The starting design is an antibody Fv that sits across the loops, strands and a helical segment of a bacterial carbon monoxide dehydrogenase, of which the sequence shown may be one domain. None of these binders has been made or assayed, so all structures and binding effects are predictions.

Target: MKLSATYQLAATREKVFASITDPAVLQRCIDGCEKMLKTSEDSYDAHLRIGVAGLKGNYVGKVQLKDKKPPESYTLILEGKGGPGFVKGTAQIQLIAKTDQTELCCNADVQVGGLIAAIGSRLIEATAKKMMDDFFKKFAQQISTS

Starting design: VH: QVQLQESGPGLVKPSETLSLTCTVSGFSIDDDILHWVRQAPGKGLEWLGVIIQGGYRVYNTPFTSRLTISVDTSKNQFSLKLSSVTAADTAVYYCARLPDGDINHWGQGTLVTVSS VL: EIVLTQSPDFQSVTPKEKVTITCRASQSVMDFLHWYQQKPDQSPKLLIKHAYERLSGIPSRFSGSGSGTDFTLTINSLEAEDAATYYCQQSYSANATFGQGTKLEIK

Predicted starting complex, target first:
Amino acid sequence: MKLSATYQLAATREKVFASITDPAVLQRCIDGCEKMLKTSEDSYDAHLRIGVAGLKGNYVGKVQLKDKKPPESYTLILEGKGGPGFVKGTAQIQLIAKTDQTELCCNADVQVGGLIAAIGSRLIEATAKKMMDDFFKKFAQQISTS
Amino acid sequence: QVQLQESGPGLVKPSETLSLTCTVSGFSIDDDILHWVRQAPGKGLEWLGVIIQGGYRVYNTPFTSRLTISVDTSKNQFSLKLSSVTAADTAVYYCARLPDGDINHWGQGTLVTVSS
Amino acid sequence: EIVLTQSPDFQSVTPKEKVTITCRASQSVMDFLHWYQQKPDQSPKLLIKHAYERLSGIPSRFSGSGSGTDFTLTINSLEAEDAATYYCQQSYSANATFGQGTKLEIK
């Protein structure tokens, strides 16, 4: 499943890049995230209590950053496991400087399995898009300049 | 205390419909996902299917034309119907919670014999 | 469909021996493989989830290993109460499947 979106952020590329690696910022931006623990320079463990299309559960997630080219791009590798199933994906993030803001382009490729996959691709795609939009809405609020 | 208990007729005639109910106590079926699994005498475990939230049903492929799984949340009950049965459908039938956290619960199982 | 093939089908074992049971998946299931024990006339009991994670109350002599397609259940120092049939199960696909089982008996 492929997702694409573009977001406008009222911050420099350097601030966006620094903030996206802050576990406290990430925890605040992810609905249902009860823990976000940095496990190495480029890795995080997350504990989530969320519903995915009505399939509520506790999920353990892993986030890894790769191919970092500060301040312009990086790749996120995402995994989540819970009783209802799993999510695995990659997201390519590109940051483009605009006059007084940053344009963030996100291109993601996501795989789901277990019982999550049984709810159908259209509903999964809508849910994933909403989760991505909600994350970046909160992220924009966390990093805005005053 | 969590309990799962299967109930239904122990004997079913060939070509008829096998009908079983799993009664759940100690938790709401809205809070979990329950599966049907069977085991023919002397054989291994065979997964039959599940109904998940939103009414989505997942059935093991050989059973898609004969199997119906349903839920009655007001009675906290989880049900199975298997149509057009033959002697090959003789088995112990279980309702079960498959892996979710540290919790795993199976019913005691109920033997259904298909015989004239 | 993901087929799980266990080996051996049957093993006669002496108490205190180390026992190894394998499960091979027809395609990768990552670490979404689980191990059950079933004693005669009893319901299956989950021992290990997600290839490695032993459930509360399961003796430490049981351990799991593997990922992808090849998985192992190990019983270090077998006890008489461990005589049972063991099954692997995958939750990688929505259509779950079980291995055919491995029966352990005491000599």
């Amino acid at each position: 499943m492929k997702l694409s979106a573009t977001y406008q952020l009222a911050a420099t590329r350097e601030k966006v890049f620094a903030s996206i690696t802050d576990p406290a910022v990430l925890q605040r931006c992810i609905d249902g995230c009860e823990k976000m623990l940095k496990t190495s320079e480029d890795s995080y463990d997350a504990h989530l209590r969320i519903g995915v299309a009505g399939l509520k559960g506790n999920y353990v997630g892993k986030v890894q950053l790769k191919d970092k080219k500060p301040p312009e791009s990086y790749t996120l590798i995402l995994e989540g496991k819970g009783g209802p199933g799993f999510v695995k994906g990659t997201a390519q993030i590109q940051l483009i400087a605009k006059t007084d803001q940053t344009e963030l382009c996100c291109n993601a490729d996501v795989q789901v399995g277990g019982l999550i996959a049984a709810i159908g691709s259209r509903l999964i795609e809508a849910t994933a898009k909403k989760m991505m939009d909600d994350f970046f809405k909160k992220f924009a609020q966390q990093i805005s300049t005053s | 205390q969590v309990q799962l208990q299967e109930s239904g007729p122990g004997l079913v005639k060939p070509s008829e419909t096998l009908s079983l109910t799993c009664t759940v106590s100690g938790f709401s079926i809205d809070d979990d996902i329950l599966h049907w699994v069977r085991q023919a005498p002397g054989k291994g475990l065979e997964w039959l299917g599940v109904i998940i939230q939103g009414g989505y049903r997942v059935y093991n492929t050989p059973f898609t034309s004969r199997l119906t799984i349903s839920v009655d949340t007001s009675k906290n009950q989880f049900s199975l119907k298997l149509s057009s049965v033959t002697a090959a459908d003789t088995a112990v039938y279980y309702c079960a919670r498959l892996p979710d956290g540290d919790i795993n619960h199976w019913g005691q199982g109920t033997l259904v014999t298909v015989s004239s | 469909e993901i087929v799980l093939t266990q080996s051996p089908d049957f093993q006669s074992v002496t108490p205190k021996e180390k026992v190894t049971i394998t499960c091979r998946a027809s395609q990768s299931v990552m670490d979404f493989l689980h191990w059950y024990q079933q004693k005669p006339d009893q319901s299956p009991k989950l021992l290990i989830k997600h290839a490695y994670e032993r459930l509360s109350g399961i003796p430490s002599r049981f351990s799991g290993s593997g990922s992808g397609t090849d998985f192992t259940l190990t019983i270090n120092s077998l006890e008489a109460e461990d005589a049972a049939t063991y099954y692997c199960q995958q939750s990688y696909s929505a259509n779950a499947t079980f291995g055919q089982g491995t029966k352990l008996e005491i000599k």

Numbering runs sequentially along each chain. Binder residues carry the label VH or VL, and all others belong to the target.

VH Ile33, VH Ile52 and VH Tyr56 cover a hydrophobic patch formed by the target's Leu55, Leu115 and Ile119, while VL Met30, VL Phe32 and VL Tyr92 gather around Phe86. Salt bridges join VH Asp31 to Lys56 and VL Asp31 to Lys81. Each mutant is built on and compared with the template, the best design so far.

The first mutant combines VH Q53P with VL F32W and S91T, and is predicted to impair binding. In the template, VH Gln53 rests on Gly54, VL Phe32 lies against Lys81 and Phe86, and VL Ser91 grazes Gly114. The mutant cannot be placed reliably, so the cause remains open.

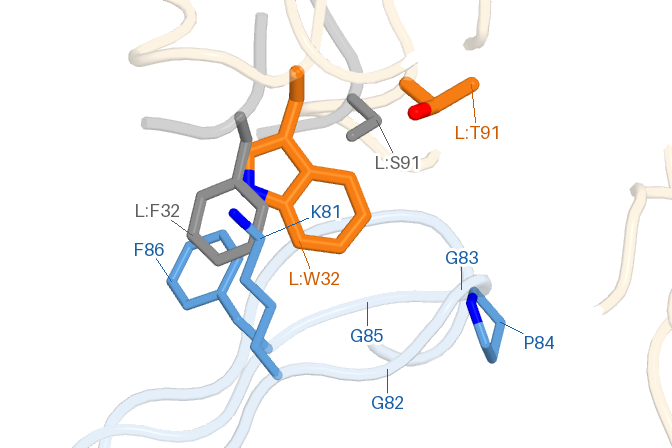
VL F32W and S91T beside target residues Lys81 to Phe86, with old side chains gray, new ones orange and the target blue. Each close-up shows one of several predicted models, with close polar atoms joined by dashes; only those that persist from model to model count as bonds in the text.

VH V58Y is predicted to destabilize the complex. The valine in CDR-H2 only brushes Ala118. A tyrosine may be too bulky beside the helix, but its modelled position is too uncertain to show this.

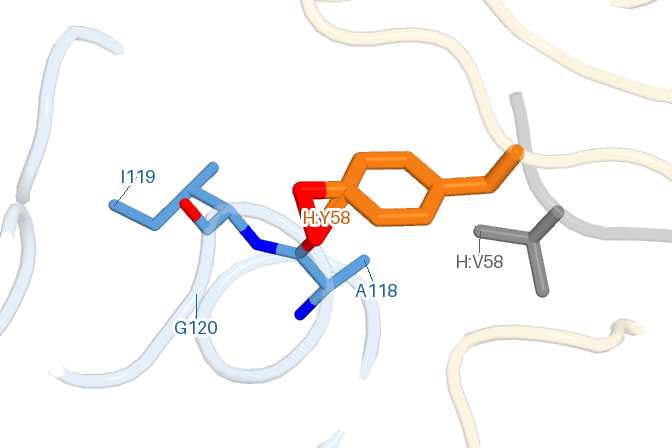
VH V58Y near target Ala118, Ile119 and Gly120.

Together, VH D30S, I33F and Q53L are predicted to impair binding severely. The original residues respectively skim Lys56, press on Leu115 and meet Gly54. With no dependable structure for the mutant, the loss cannot be assigned to any one of them.

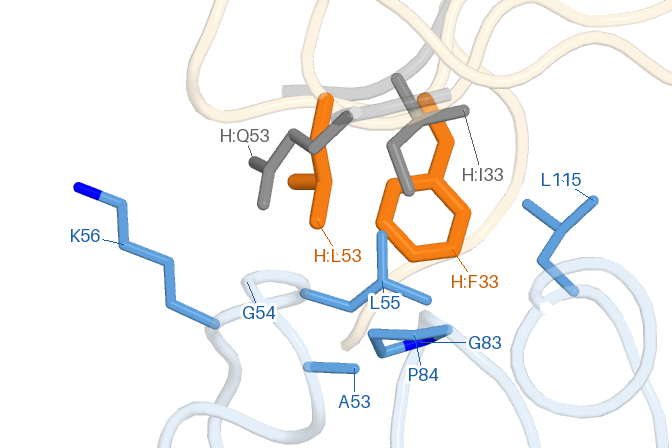
VH I33F and Q53L, laid onto the template's pose, near target Gly54, Lys56 and Leu115.

Combining VH D31S with VL Y92F and S93G is predicted to destabilize the complex greatly. Serine lacks the charge that pairs VH Asp31 with Lys56, a plausible cost. However, VL Tyr92 contacts Phe86 and Gly114, VL Ser93 lightly touches Gly114, and the new arrangement is unresolved, so these positions may also contribute.

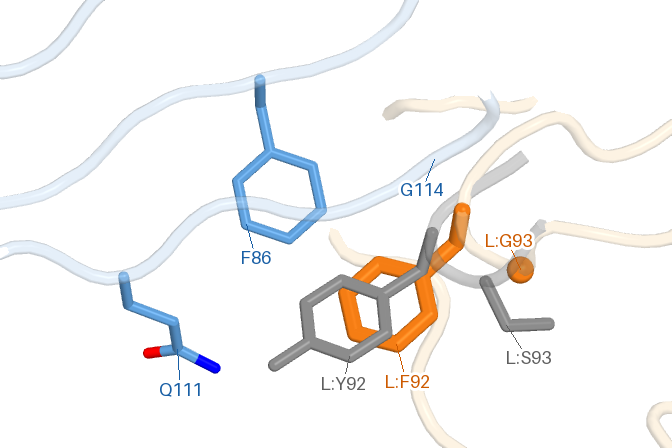
VL Y92F and S93G with target Phe86, Gln111 and Gly114.

VH L98Q is predicted to improve binding, and this mutant becomes the template. The leucine in CDR-H3 has no lasting contact with the target, whereas glutamine hydrogen-bonds to the backbone of Gly83. Glycine leaves a loop's backbone accessible, which probably explains why an amide suits this site. VH Gln53 also gains a hydrogen bond to the Lys56 backbone.

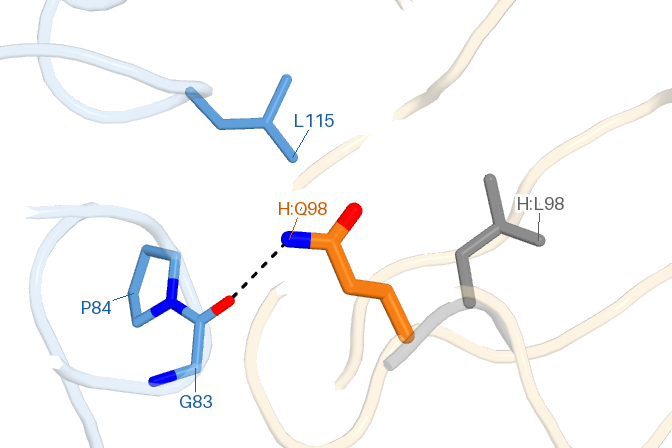
VH L98Q with target Gly83, Pro84 and Leu115.

The pair VH G101M and VL A94M is predicted to stabilize the complex, and both are carried forward. VH Met101 keeps the glycine's backbone hydrogen bond to Gly83 and adds packing against Lys81, Gly85 and Phe86. VL Met94 gives up a backbone bond to Gly114 but reaches Ala118 as well as Leu115. The added nonpolar contact apparently outweighs the loss of that bond and of the salt bridge from VL Asp31 to Lys81, though neither methionine can be credited alone.

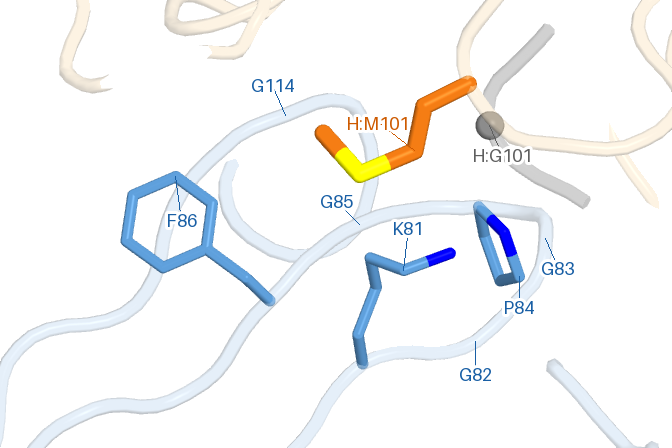
VH G101M beside target residues Lys81 to Phe86 and Gly114.

With VH Y56I, predicted binding is essentially unchanged, and the template stays. Isoleucine preserves the contact with Ile119 but loses the tyrosine's hydrogen bond to the Ala53 backbone, suggesting that this bond is dispensable. Elsewhere, VL Met94 trades Leu115 for Ala117.

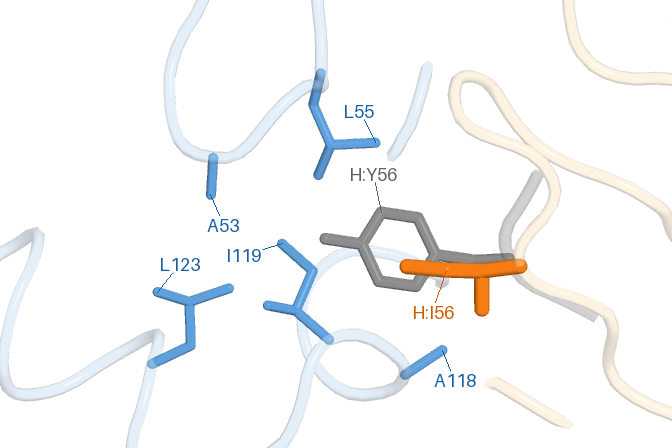
VH Y56I among target Ala53, Leu55, Ala118 and Ile119.

VH I33R is predicted to impair binding. Arginine retains the isoleucine's contacts with Pro84 and Leu115 and extends to Gly83, but VH Met101 loses its backbone bond to that glycine. This loss, together with a charge placed in nonpolar surroundings, probably costs more than the extra contact returns.

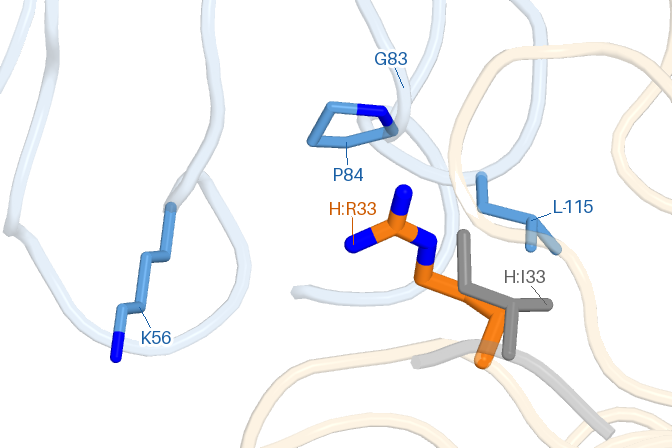
VH I33R with target Lys56, Gly83, Pro84 and Leu115.

A mutant carrying VH Y56I with VL M30D and D31E is predicted to improve binding, and all three mutations enter the template. Beforehand, VL Met30 leans on Phe86 and VL Asp31 has no regular partner. Afterwards, both CDR-L1 positions form salt bridges with Lys88. VH Ile56 lies against Ala118 and Ile119, and VH Gln53 adds hydrogen bonds to the backbone of Gly54 and Leu55. Since VH Y56I alone is neutral, the acidic pair is the likelier source of the gain, although the three may cooperate.

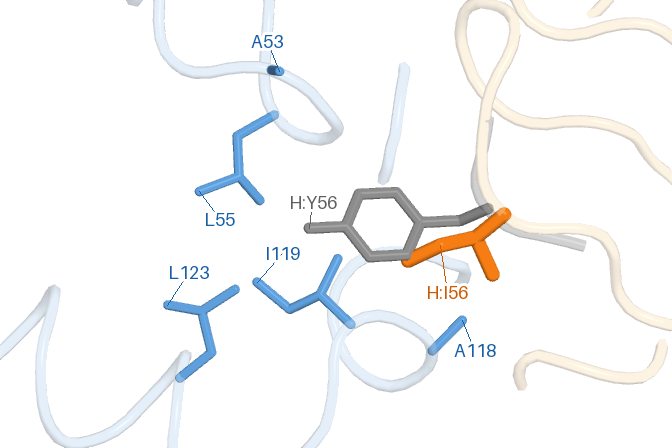
VH Y56I near target Leu55, Ala118, Ile119 and Leu123.

VH Q53G is predicted to destabilize the complex. The glutamine nestles against the target loop and hydrogen-bonds to the backbone of Gly54, Leu55 and Lys56, while glycine holds none of these contacts. The bond between VH Met101 and Gly83 also disappears, so the glutamine may help seat more than its own loop.

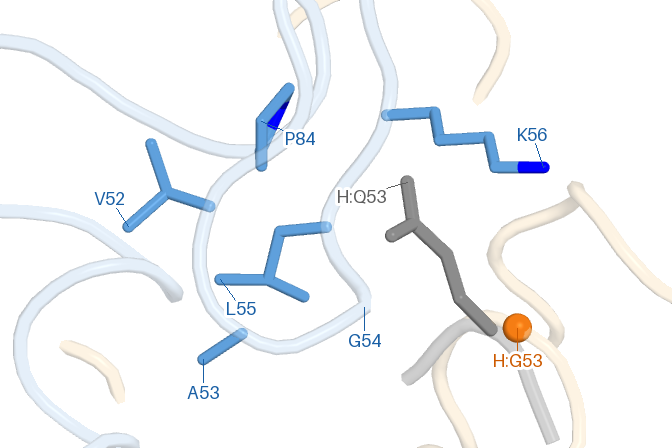
VH Q53G beside the target loop from Val52 to Lys56.

Pairing VH M101W with VL Y92L is predicted to impair binding sharply. The tryptophan lies on Lys81 and Gly82, abandoning the methionine's contacts with Gly85 and Phe86 and its backbone bond to Gly83. The leucine keeps the contacts with Phe86 and Gly114 but cannot replace the tyrosine's hydrogen bond to Gln111. A rigid indole may fit poorly where flexible methionine settles, though either mutation could carry the penalty.

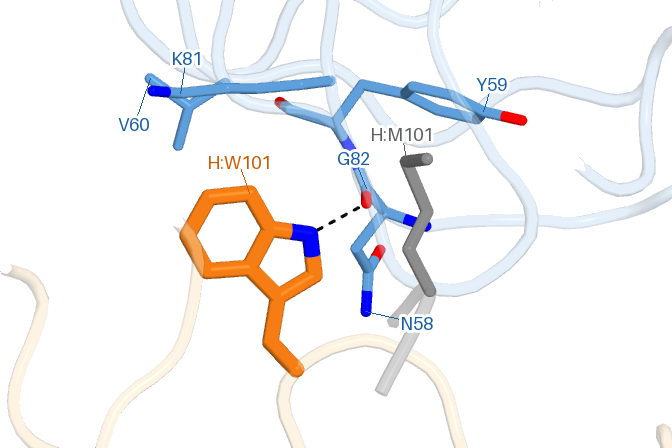
VH M101W near target Lys81 and Gly82, with the template laid onto the mutant's pose.

VL F32Y makes little difference to predicted binding and is not retained. Both rings cover Phe86 and Lys88, although only phenylalanine also meets Lys81. The shared aromatic surface seems to matter more than the hydroxyl.

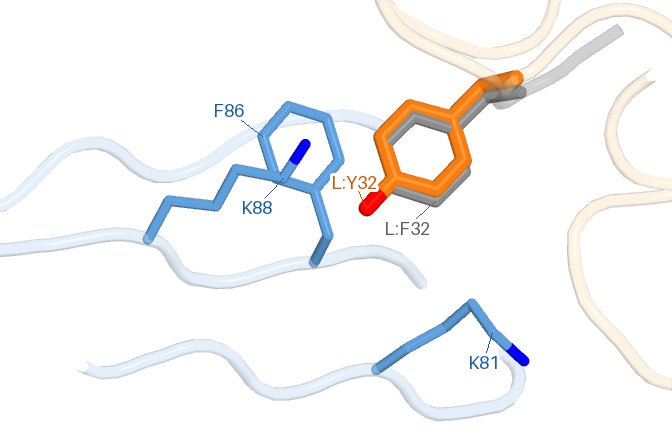
VL F32Y with target Lys81, Phe86 and Lys88.

VL S91Y is predicted to destabilize the complex substantially. Serine scarcely reaches Gly114, whereas tyrosine presses against both Gly114 and Leu115. Meanwhile, VH Gln53 loses its bonds to Gly54 and Leu55, and VL Glu31 gains a salt bridge to Lys81 but approaches the like-charged Glu79. The large ring appears to make its local contacts at the expense of the wider fit.

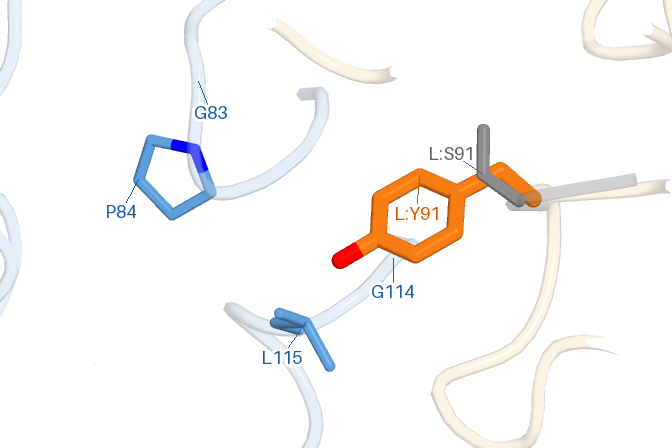
VL S91Y among target Gly83, Pro84, Gly114 and Leu115.

For VH I52N, predicted binding remains about level, and the template keeps isoleucine. Packing against Gly54 and Leu115 dwindles to a faint touch on Leu115. VH Asp31 also loses its salt bridge to Lys56, and VH Gln53 releases Gly54. The contacts do not explain why these losses are tolerated.

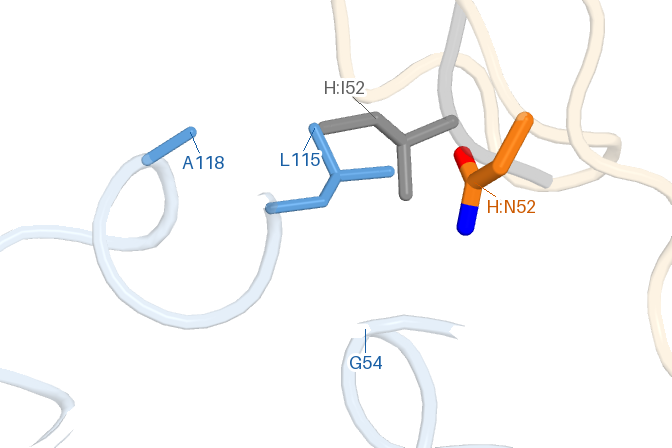
VH I52N with target Gly54, Leu115 and Ala118.

VL H50L is predicted to be neutral and is left aside. The histidine in CDR-L2 rests against Lys81, while leucine finds no persistent partner, and VL Met94 regains Leu115. The histidine's contact may be worth little, or the two changes may offset each other.

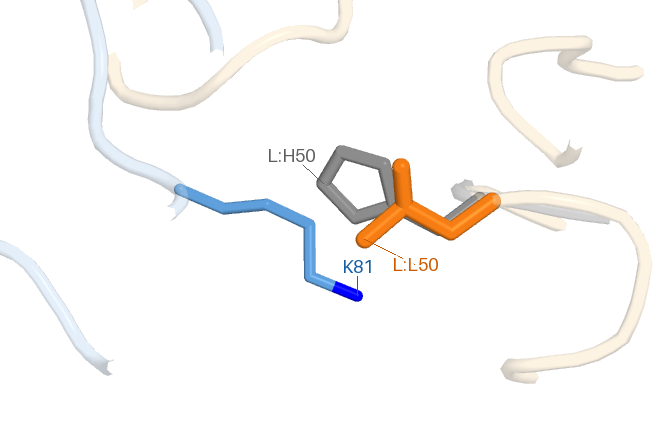
VL H50L beside target Lys81.

Taken together, VL E31Y, F32L and S91T are predicted to impair binding. Tyrosine forfeits the glutamate's salt bridge to Lys88, and leucine touches Phe86 without reaching either neighbouring lysine. Threonine, like serine, only grazes Gly114. A looser hold on the lysines is the likeliest explanation, though the mutations are not separated.

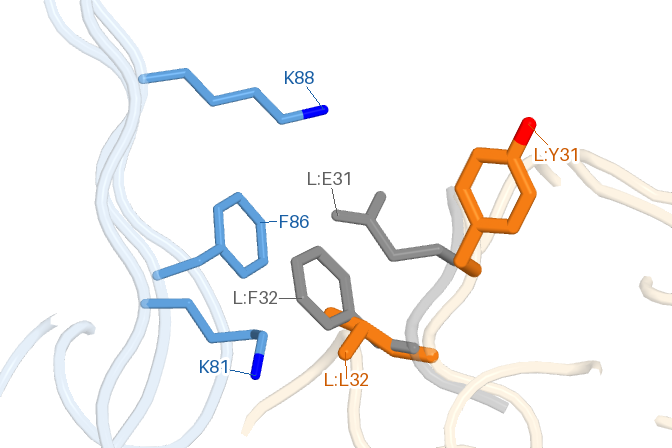
VL F32L and E31Y with target Lys81, Phe86 and Lys88.

The combination of VH M101S with VL D30K and E53D is predicted to destabilize the complex greatly. Serine loses the methionine's packing and backbone bond, keeping only a slight contact with Gly83. VL Lys30 puts a positive charge near Lys88, and both salt bridges to that residue vanish as VL Glu31 turns to Lys81. VL Asp53, shorter than the glutamate it replaces, no longer pairs with Lys81. All three mutations plausibly contribute.

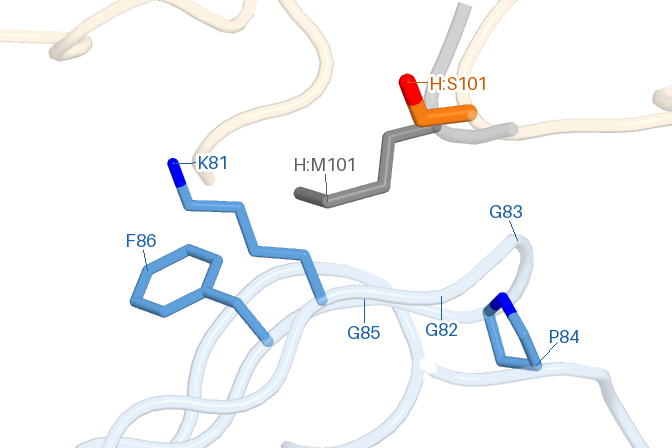
VH M101S beside target residues Lys81 to Phe86.

The best design overall carries VH Y56I, L98Q and G101M with VL M30D, D31E and A94M. Its interface is modelled with confidence, and it is predicted to bind far better than the starting design.

Final design: VH: QVQLQESGPGLVKPSETLSLTCTVSGFSIDDDILHWVRQAPGKGLEWLGVIIQGGIRVYNTPFTSRLTISVDTSKNQFSLKLSSVTAADTAVYYCARQPDMDINHWGQGTLVTVSS VL: EIVLTQSPDFQSVTPKEKVTITCRASQSVDEFLHWYQQKPDQSPKLLIKHAYERLSGIPSRFSGSGSGTDFTLTINSLEAEDAATYYCQQSYSMNATFGQGTKLEIK

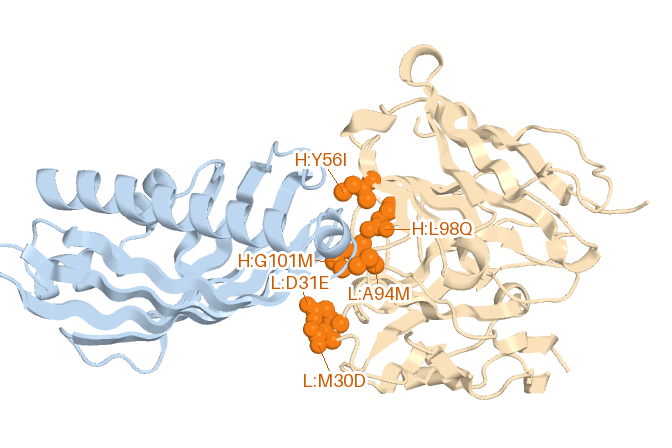
The whole final complex, with the target pale blue, the binder pale orange and side chains that differ from the start as orange spheres.

Against this target, the predictions favor a binder that hydrogen-bonds to exposed loop backbone, with glutamine at VH 53 for Gly54 to Lys56 and glutamine at VH 98 for Gly83. Around these bonds they favor nonpolar packing: isoleucine at VH 33 against Pro84 and Leu115, isoleucine or tyrosine at VH 56 against Ile119, and the methionine pair at VH 101 and VL 94 against Phe86 and the helix, respectively. Aromatic residues at VL 32 and VL 92 complete the cover over Phe86, while acids at VL 30, VL 31 and VL 53 complement the flanking Lys88 and Lys81. VH 52 and VL 50 each tolerate the one replacement examined.

The predictions disfavor tyrosine at the marginal contacts VL 91 and VH 58, arginine at VH 33, and removal of the VH 53 side chain. On the less direct evidence of combined mutations, they also argue against a much larger or smaller residue at VH 101 and against a positive charge facing Lys88.